# Fitting a Minibinder to the Strands of a Transposase

A patch of protein surface that mixes oily and charged side chains poses a chemical problem: a partner must cover the nonpolar groups without stranding the charges away from water. The site considered here, built from strands and adjoining loops, is such a mixture. The target is a *Kurthia zopfii* protein, or possibly one domain of it, annotated as "transposase and inactivated derivatives."

Target sequence: MHCIFNLPENLNVEFFEGDLFVTPPKLQNCFCEGRLHMHEKRVQAIKHSYTFESGVVMIHLMIRTYRCSCCKHQFTCDGQLGVQKGTTQNFRQIAVDYAEATSLQKAALKFSTPKSTIWHWQKQLSFQ

Starting binder sequence: QSEKIIRKAKRIFAKFLIEIDDDPDKALEIAQELINTAGPEERKLLEKMYPEVKKQVEKIKAQQ

Here is the predicted structure of the unmutated complex.
Amino acid sequence: MHCIFNLPENLNVEFFEGDLFVTPPKLQNCFCEGRLHMHEKRVQAIKHSYTFESGVVMIHLMIRTYRCSCCKHQFTCDGQLGVQKGTTQNFRQIAVDYAEATSLQKAALKFSTPKSTIWHWQKQLSFQ
Amino acid sequence: QSEKIIRKAKRIFAKFLIEIDDDPDKALEIAQELINTAGPEERKLLEKMYPEVKKQVEKIKAQQ
């Protein structure tokens, strides 16, 4: 399941009613070695991949916000999936690759995403 | 109607993942109570959900 959907093996993946439910491992310590405390957590539906059989594949990702007791830094963990505006990095890359191989119009139809949004991702990804 | 019940079951399952993350034993108790009070159609889907909740609880407890 991880390999088919391009999900890191350290993420917990559960299948329920055609959707994937993804939980990253909990973090205990900050980069500064201070103890992390849970500030907030939620489960969010996020576009992650595409298959011929199902079309756009959504994941329900547990997103946790931590705060370090030592350095007071607050950060959000998304399992290193690069979550941005309801999409993972994997999804954005797939859509851009398809647009470059075909057209923005075809990609917009296939990925249910406006052409302007895919154009933005294309520019964003080419400057990386 | 069936799609509406499935969407509700997915939302409930997401909430159980949060409950399991907080307190896995309590999450199992809540899941059983929810099944016991559900209407017939919701109960069918929640009974499909319960093995997945139990599996997730067992995974979390094995990491402790």

The 64-residue binder meets the site with helices 1 and 3. Each mutant carries substitutions in the parent, meaning the best binder so far. All structures and effects on binding described here are computed, with no laboratory measurement behind them.

## 1. A9V/L45R

Binder Ala9, in helix 1, rests against target Phe16, while Leu45, in helix 3, only grazes target Phe16 and Glu17. Replacing both gives a predicted loss of binding, and the parent is kept. Val9 still meets Phe16 and Arg45 forms a salt bridge with Glu17, but binder Ile6 loses contact with that glutamate. The new ion pair may not repay the disturbed packing, though neither substitution is tested alone.

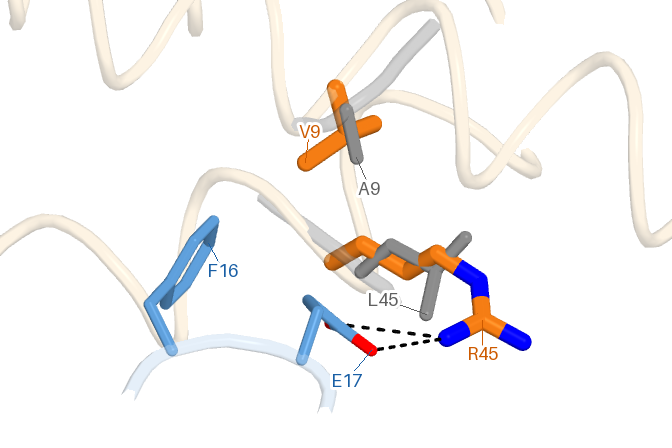
A9V/L45R beside target Phe16 and Glu17, with old side chains in gray, new ones in orange and target residues in blue. In every panel, a dashed line is a polar contact in that particular model; the text counts only contacts that most of the models share.

## 2. D22V

Asp22, in binder helix 1, forms a salt bridge with target Lys41. Valine here is predicted to diminish binding sharply, and the model finds no reliable placement for the mutant. The lost charge pair is a likely cause, and valine's modest helix propensity may add to the cost.

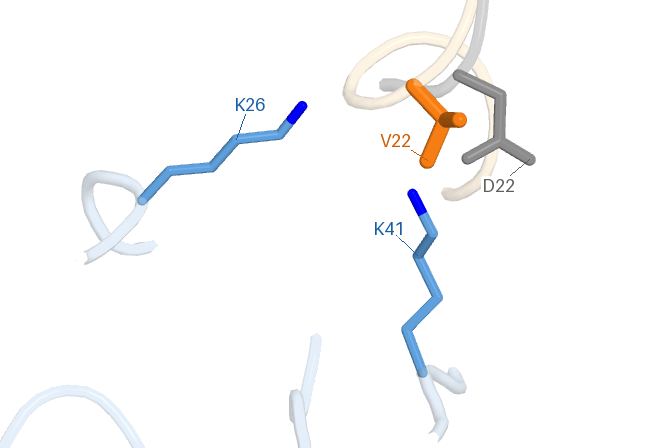
D22V overlaid on the parent's pose, near target Lys26 and Lys41.

## 3. K10I/D21Y

Both positions lie in helix 1. Binder Lys10 pairs with target Asp19, hydrogen-bonds to the Glu17 backbone and lies against Phe21. Binder Asp21 forms salt bridges with target Lys26, Lys41 and Arg64, makes a backbone hydrogen bond with Lys26 and touches Met62. The result is a large predicted loss, with no dependable pose. Both substitutions remove a charge that complements the target, so either could be responsible.

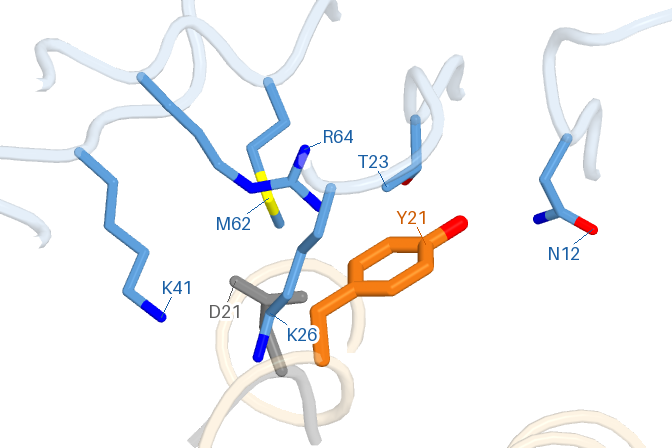
D21Y overlaid on the parent's pose, near target Lys26, Lys41, Met62 and Arg64.

## 4. L17F/L45G/M49Q

Binder Leu17, in helix 1, contacts target Phe21. In helix 3, Leu45 brushes target Phe16 and Glu17, and Met49 leans on Phe16. Together the substitutions are predicted to diminish binding greatly, leaving the pose uncertain. A rigid ring may crowd position 17, glycine tends to destabilize helices, and glutamine offers a polar group to an aromatic surface, but these possibilities cannot be separated.

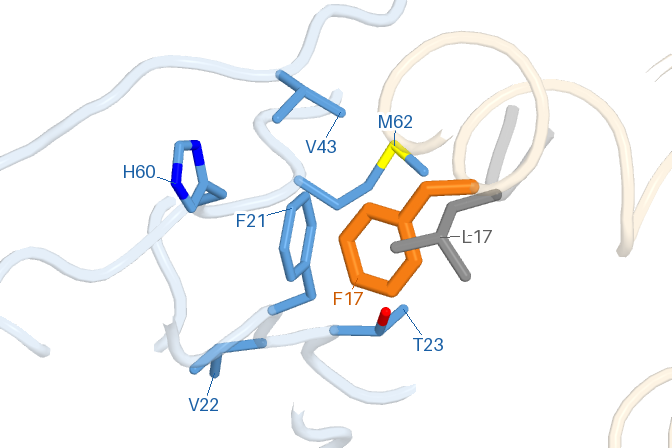
L17F among target Phe21, Val43, His60 and Met62.

## 5. I18M

Ile18, in binder helix 1, lies across target Lys41, Arg42 and Val43. Methionine brings a predicted loss, so isoleucine stays. Met18 keeps the same neighbors and adds a backbone hydrogen bond with Lys41, while binder Phe13 slips away from target Glu14. The contacts give no clear explanation, although compact, branched isoleucine may fit this stretch of strand better.

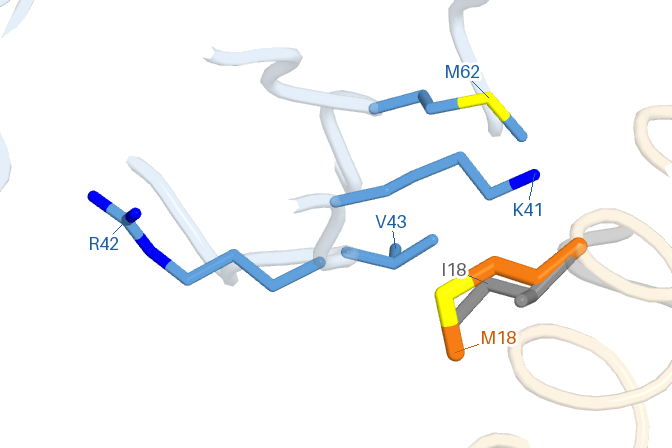
I18M against target Lys41, Arg42, Val43 and Met62.

## 6. K48R

Lys48, in binder helix 3, makes only glancing contact with target Phe16 and Glu17. Arginine leaves predicted binding essentially unchanged and is not adopted. Arg48 does form a salt bridge with Glu17, but an ion pair at the rim probably gains little over the contacts each partner could make with water.

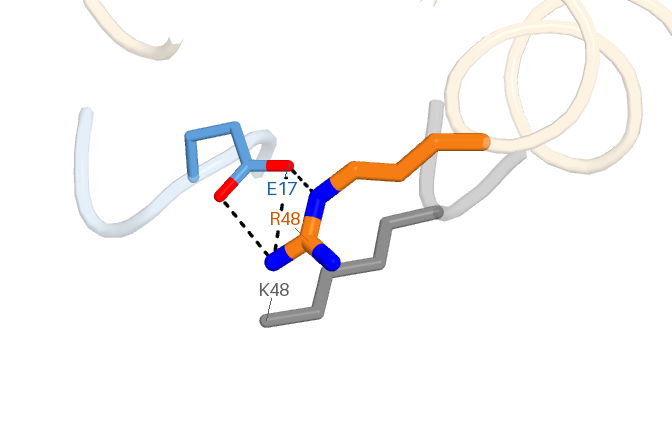
K48R beside target Glu17.

## 7. L17M

Binder Leu17, whose contact is with target Phe21, now changes alone. Methionine is predicted to boost binding, and this mutant becomes the parent. Met17 retains Phe21 and also reaches target Val22, Val43, His60 and Met62. Nearby, binder Ile18 gains contact with Met62, and binder Gln56 shifts its hydrogen bond from target Asn12 to Thr23. A long, flexible, unbranched side chain apparently spreads over more of this largely nonpolar patch than leucine can.

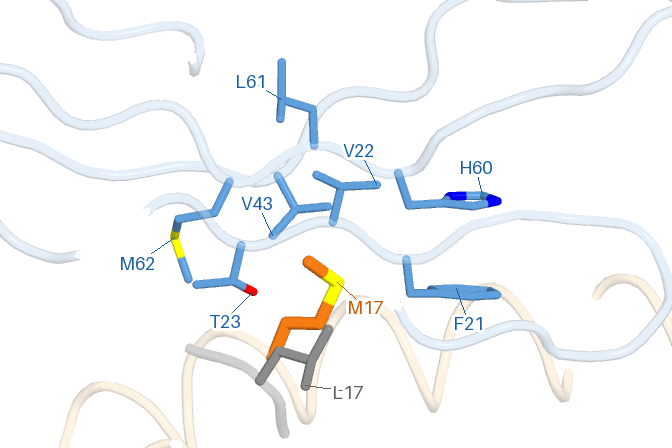
L17M with target Phe21, Val22, Val43, His60 and Met62.

## 8. K10L/D21S

In the parent, binder Lys10 engages target Glu17, Asp19 and Phe21, and binder Asp21 pairs with target Lys26, Lys41 and Arg64. A severe predicted loss follows their replacement, and no binding mode can be assigned with confidence. Serine is small and polar, so bulk at position 21 is an unlikely cause. As with K10I/D21Y, the missing charges are the natural suspects.

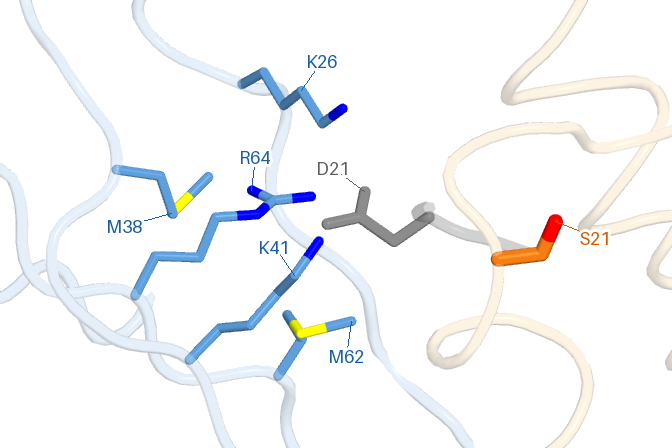
D21S overlaid on the parent's pose, near target Lys26, Lys41 and Arg64.

## 9. F13L/A14V/E52I

In binder helix 1, Phe13 contacts target Glu14, Phe16 and Phe21, and Ala14 touches target Val43. In helix 3, Glu52 sits close to the like charge of target Glu14. The combination yields a predicted gain, and all three substitutions are carried forward.

Leu13 keeps both aromatic partners, Val14 extends to target Phe21 and His60 as well as Val43, and Ile52 settles against Glu14 and Phe16. Binder Gln56 gives up its hydrogen bond to target Thr23. Fuller nonpolar packing and relief of charge repulsion are both plausible explanations, but the credit belongs to the set.

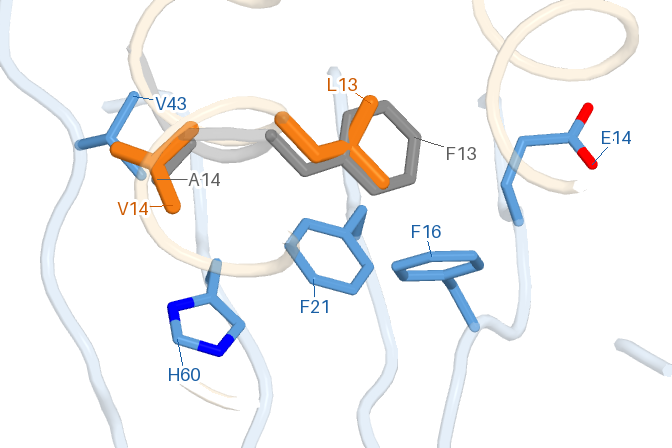
F13L/A14V with target Glu14, Phe16, Phe21, Val43 and His60.

## 10. I6R/I18W

In helix 1, binder Ile6 contacts target Glu17, and Ile18 covers target Lys41, Arg42, Val43 and Met62. This mutant is predicted to diminish binding substantially. Arg6 hardly reaches Glu17, despite their opposite charges. Trp18 retains only Lys41, with a backbone hydrogen bond, and binder Met17 loses target His60. The indole may be too large to lie where isoleucine does, although I6R could share the cost.

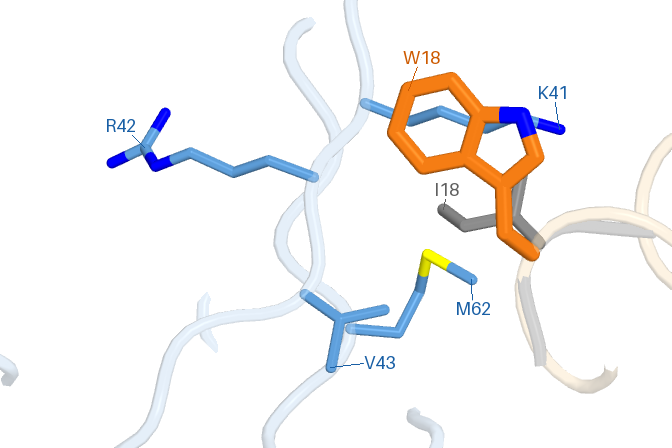
I18W near target Lys41, Arg42, Val43 and Met62.

## 11. K10M

Binder Lys10 runs along target Phe16 and Phe21 while bonding to Asp19 and the Glu17 backbone. Methionine alone produces a large predicted loss, with no trustworthy pose. Because it resembles lysine in length and flexibility but lacks the ammonium group, the comparison points to charge and hydrogen bonding as the missing properties. That loss could also suffice to explain the earlier mutants containing K10I and K10L.

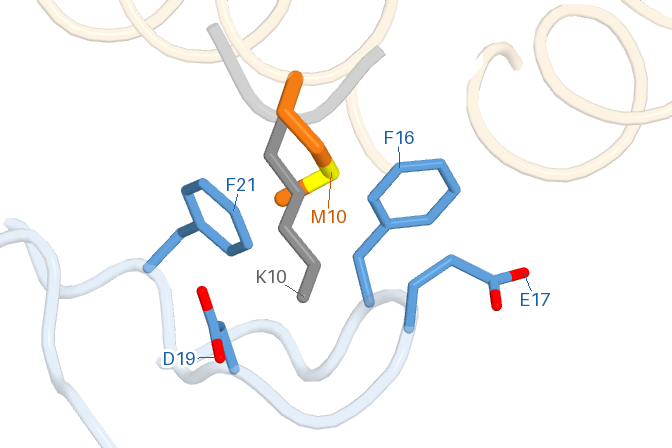
K10M overlaid on the parent's pose, near target Phe16, Glu17, Asp19 and Phe21.

## 12. K59P

Lys59, in binder helix 3, lies against target Asn12 and hydrogen-bonds to it. Proline is predicted to diminish binding heavily. Pro59 makes no persistent target contact, and the effect spreads to helix 1: binder Met17 and Ile18 both lose target Met62, and Met17 also loses His60. Proline cannot donate a backbone hydrogen bond, so it probably distorts the helix and alters how the binder sits.

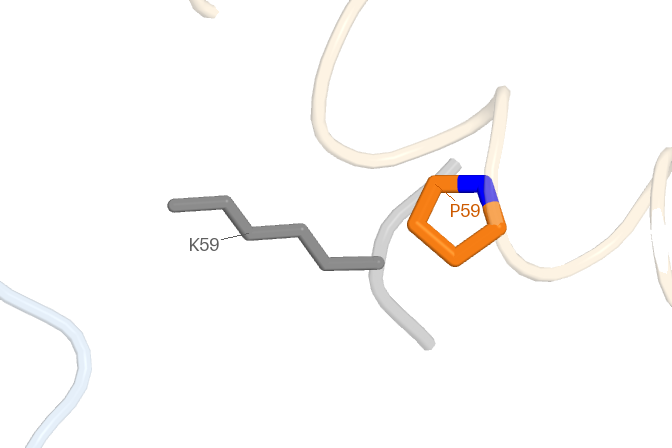
K59P, with the parent overlaid on the mutant's pose and no target residue near enough to draw.

## 13. K55R/K59F

In helix 3, binder Lys55 forms a salt bridge with target Glu14, and Lys59 contacts target Asn12. The outcome is a predicted gain, making this mutant the parent. Arg55 preserves the salt bridge, while Phe59 spreads across target Leu11, Asn12, Thr23, Pro24 and Pro25. Binder Gln63 gains a hydrogen bond to the target Lys26 backbone, though Met17 loses target His60.

Aromatic rings pack well against prolines, which makes Phe59 an attractive explanation, but its effect is not separated from that of Arg55. The hydrogen bond from Lys59 is evidently dispensable, supporting a backbone explanation for K59P.

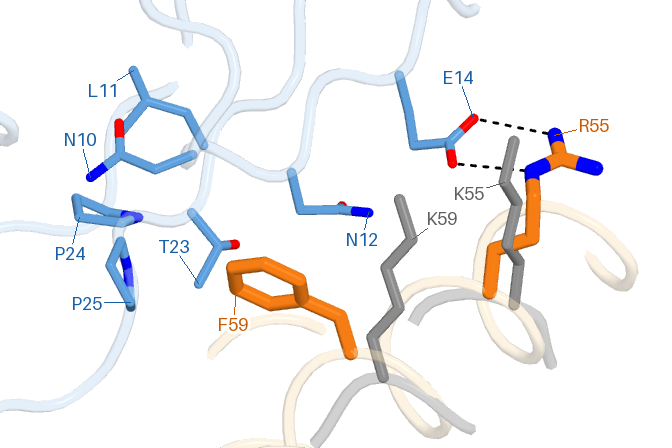
K55R/K59F with target Leu11, Asn12, Glu14, Thr23, Pro24 and Pro25.

## 14. V14A/I18A

Binder Val14 touches target Phe21, Val43 and His60. One helical turn away, Ile18 contacts target Lys41, Arg42, Val43 and Met62. Shortening both causes a steep predicted loss, and the model cannot place the binder convincingly. The pair probably leaves the surface around Val43 poorly covered. Earlier parents tolerate Ala14, which casts suspicion on I18A without isolating it.

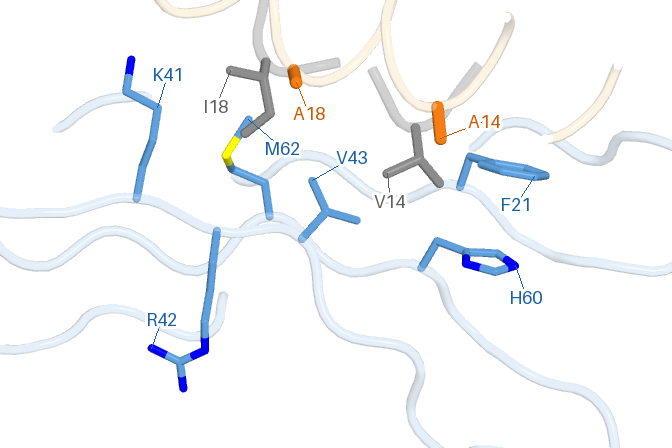
V14A/I18A overlaid on the parent's pose, near target Phe21, Val43, His60 and Met62.

## 15. M17L/D21Y/Q56N

Binder Met17 contacts target Phe21, Val43 and Met62, and Asp21 pairs with target Lys26, Lys41 and Arg64. Gln56, in helix 3, skims target Asn12, Glu14, Phe21 and Thr23. These substitutions are predicted to diminish binding drastically, and no reliable pose emerges. Leu17 is compatible with a pose in the starting design, so removal of the Asp21 charge, here with Lys10 intact, seems the likelier main cause.

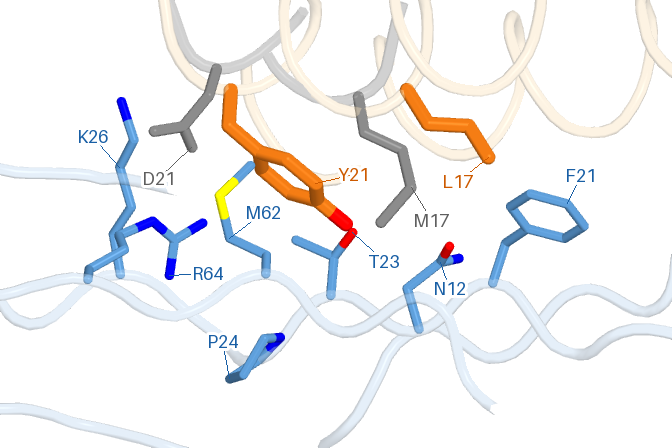
M17L/D21Y overlaid on the parent's pose, near target Phe21, Lys26, Met62 and Arg64.

## 16. L13Y/Q63H

Binder Leu13 sits against target Phe16 and Phe21. At the end of helix 3, Gln63 touches target Pro25 and hydrogen-bonds to the Lys26 backbone. A major predicted loss results, and the binder adopts a different pose. Tyr13 now hydrogen-bonds to the backbone of target Tyr50, and His63 has no lasting partner. Since earlier parents accommodate Phe13, the tyrosine hydroxyl is more suspect than its ring, but Q63H may also contribute.

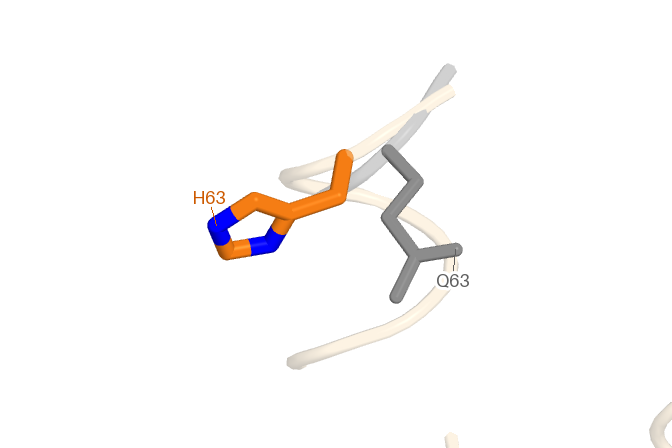
Q63H, with the parent overlaid on the mutant's pose and no target residue near enough to draw.

## 17. K10N/I52Y/F59Y

Binder Lys10 bonds to target Asp19 and Glu17, Ile52 contacts target Glu14 and Phe16, and Phe59 covers the target patch around Pro24 and Pro25. Again the predicted loss is large. The binder moves, bringing Asn10 to target Asn6, Asn90 and Ile94, Tyr52 to target Ile4, and Tyr59 to target Phe52 and Glu53. Given K10M, losing the lysine could be enough, so little can be concluded about either tyrosine.

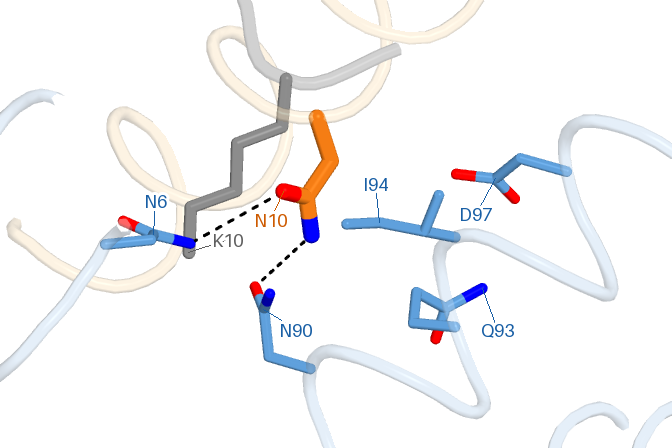
K10N, with the parent overlaid on the mutant's pose, near target Asn6, Asn90 and Ile94.

## 18. D21Y/K48H

Binder Asp21 pairs with target Lys26, Lys41 and Arg64, and in this parent Lys48 forms a salt bridge with target Glu17. Changing both is predicted to diminish binding severely, leaving the pose unresolved and the parent in place. Histidine is mostly neutral, so both substitutions probably remove ion pairs. Every mutant lacking Asp21 loses a reliable pose, which suggests that this charge matters, although it is never changed alone.

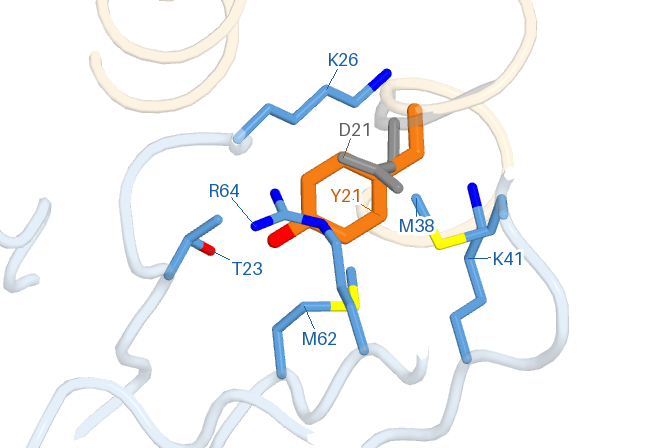
D21Y overlaid on the parent's pose, near target Lys26, Lys41, Met62 and Arg64.

## The resulting binder and what the target favors

The best design is mutant 13, which combines L17M, F13L/A14V/E52I and K55R/K59F. It shows a large predicted gain over the starting binder, and its interface is modelled with confidence.

Final binder sequence: QSEKIIRKAKRILVKFMIEIDDDPDKALEIAQELINTAGPEERKLLEKMYPIVKRQVEFIKAQQ

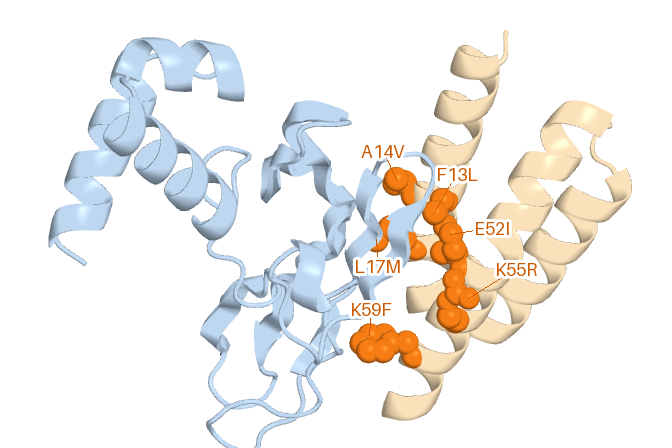
The final complex, with the target in pale blue, the binder in pale orange and side chains that differ from the start as orange spheres.

The predictions favor a nonpolar center flanked by complementary charges. Binder Leu13, Val14, Met17 and Ile18 cover target Phe16, Phe21, Val43 and Met62, with flexible methionine preferred to leucine at position 17 and isoleucine preferred to methionine at 18. On one side, binder Lys10 supplies a positive, hydrogen-bonding tip for target Asp19 and the Glu17 backbone. On the other, binder Asp22 and probably Asp21 need to stay acidic to meet the target's cluster of Lys26, Lys41 and Arg64.

Along helix 3, the favored combinations place a nonpolar residue at 52 and a positive one at 55 beside target Glu14, with phenylalanine at 59 against target Pro24 and Pro25.

The predictions argue against neutralizing the charged anchors of helix 1 or putting proline into helix 3. Less certainly, they disfavor much larger or smaller residues at 18, tyrosine at 13 and an acid facing target Glu14. Adding a salt bridge to target Glu17 brings no predicted gain in the mutants that do so, a reminder that a new contact need not improve an interface.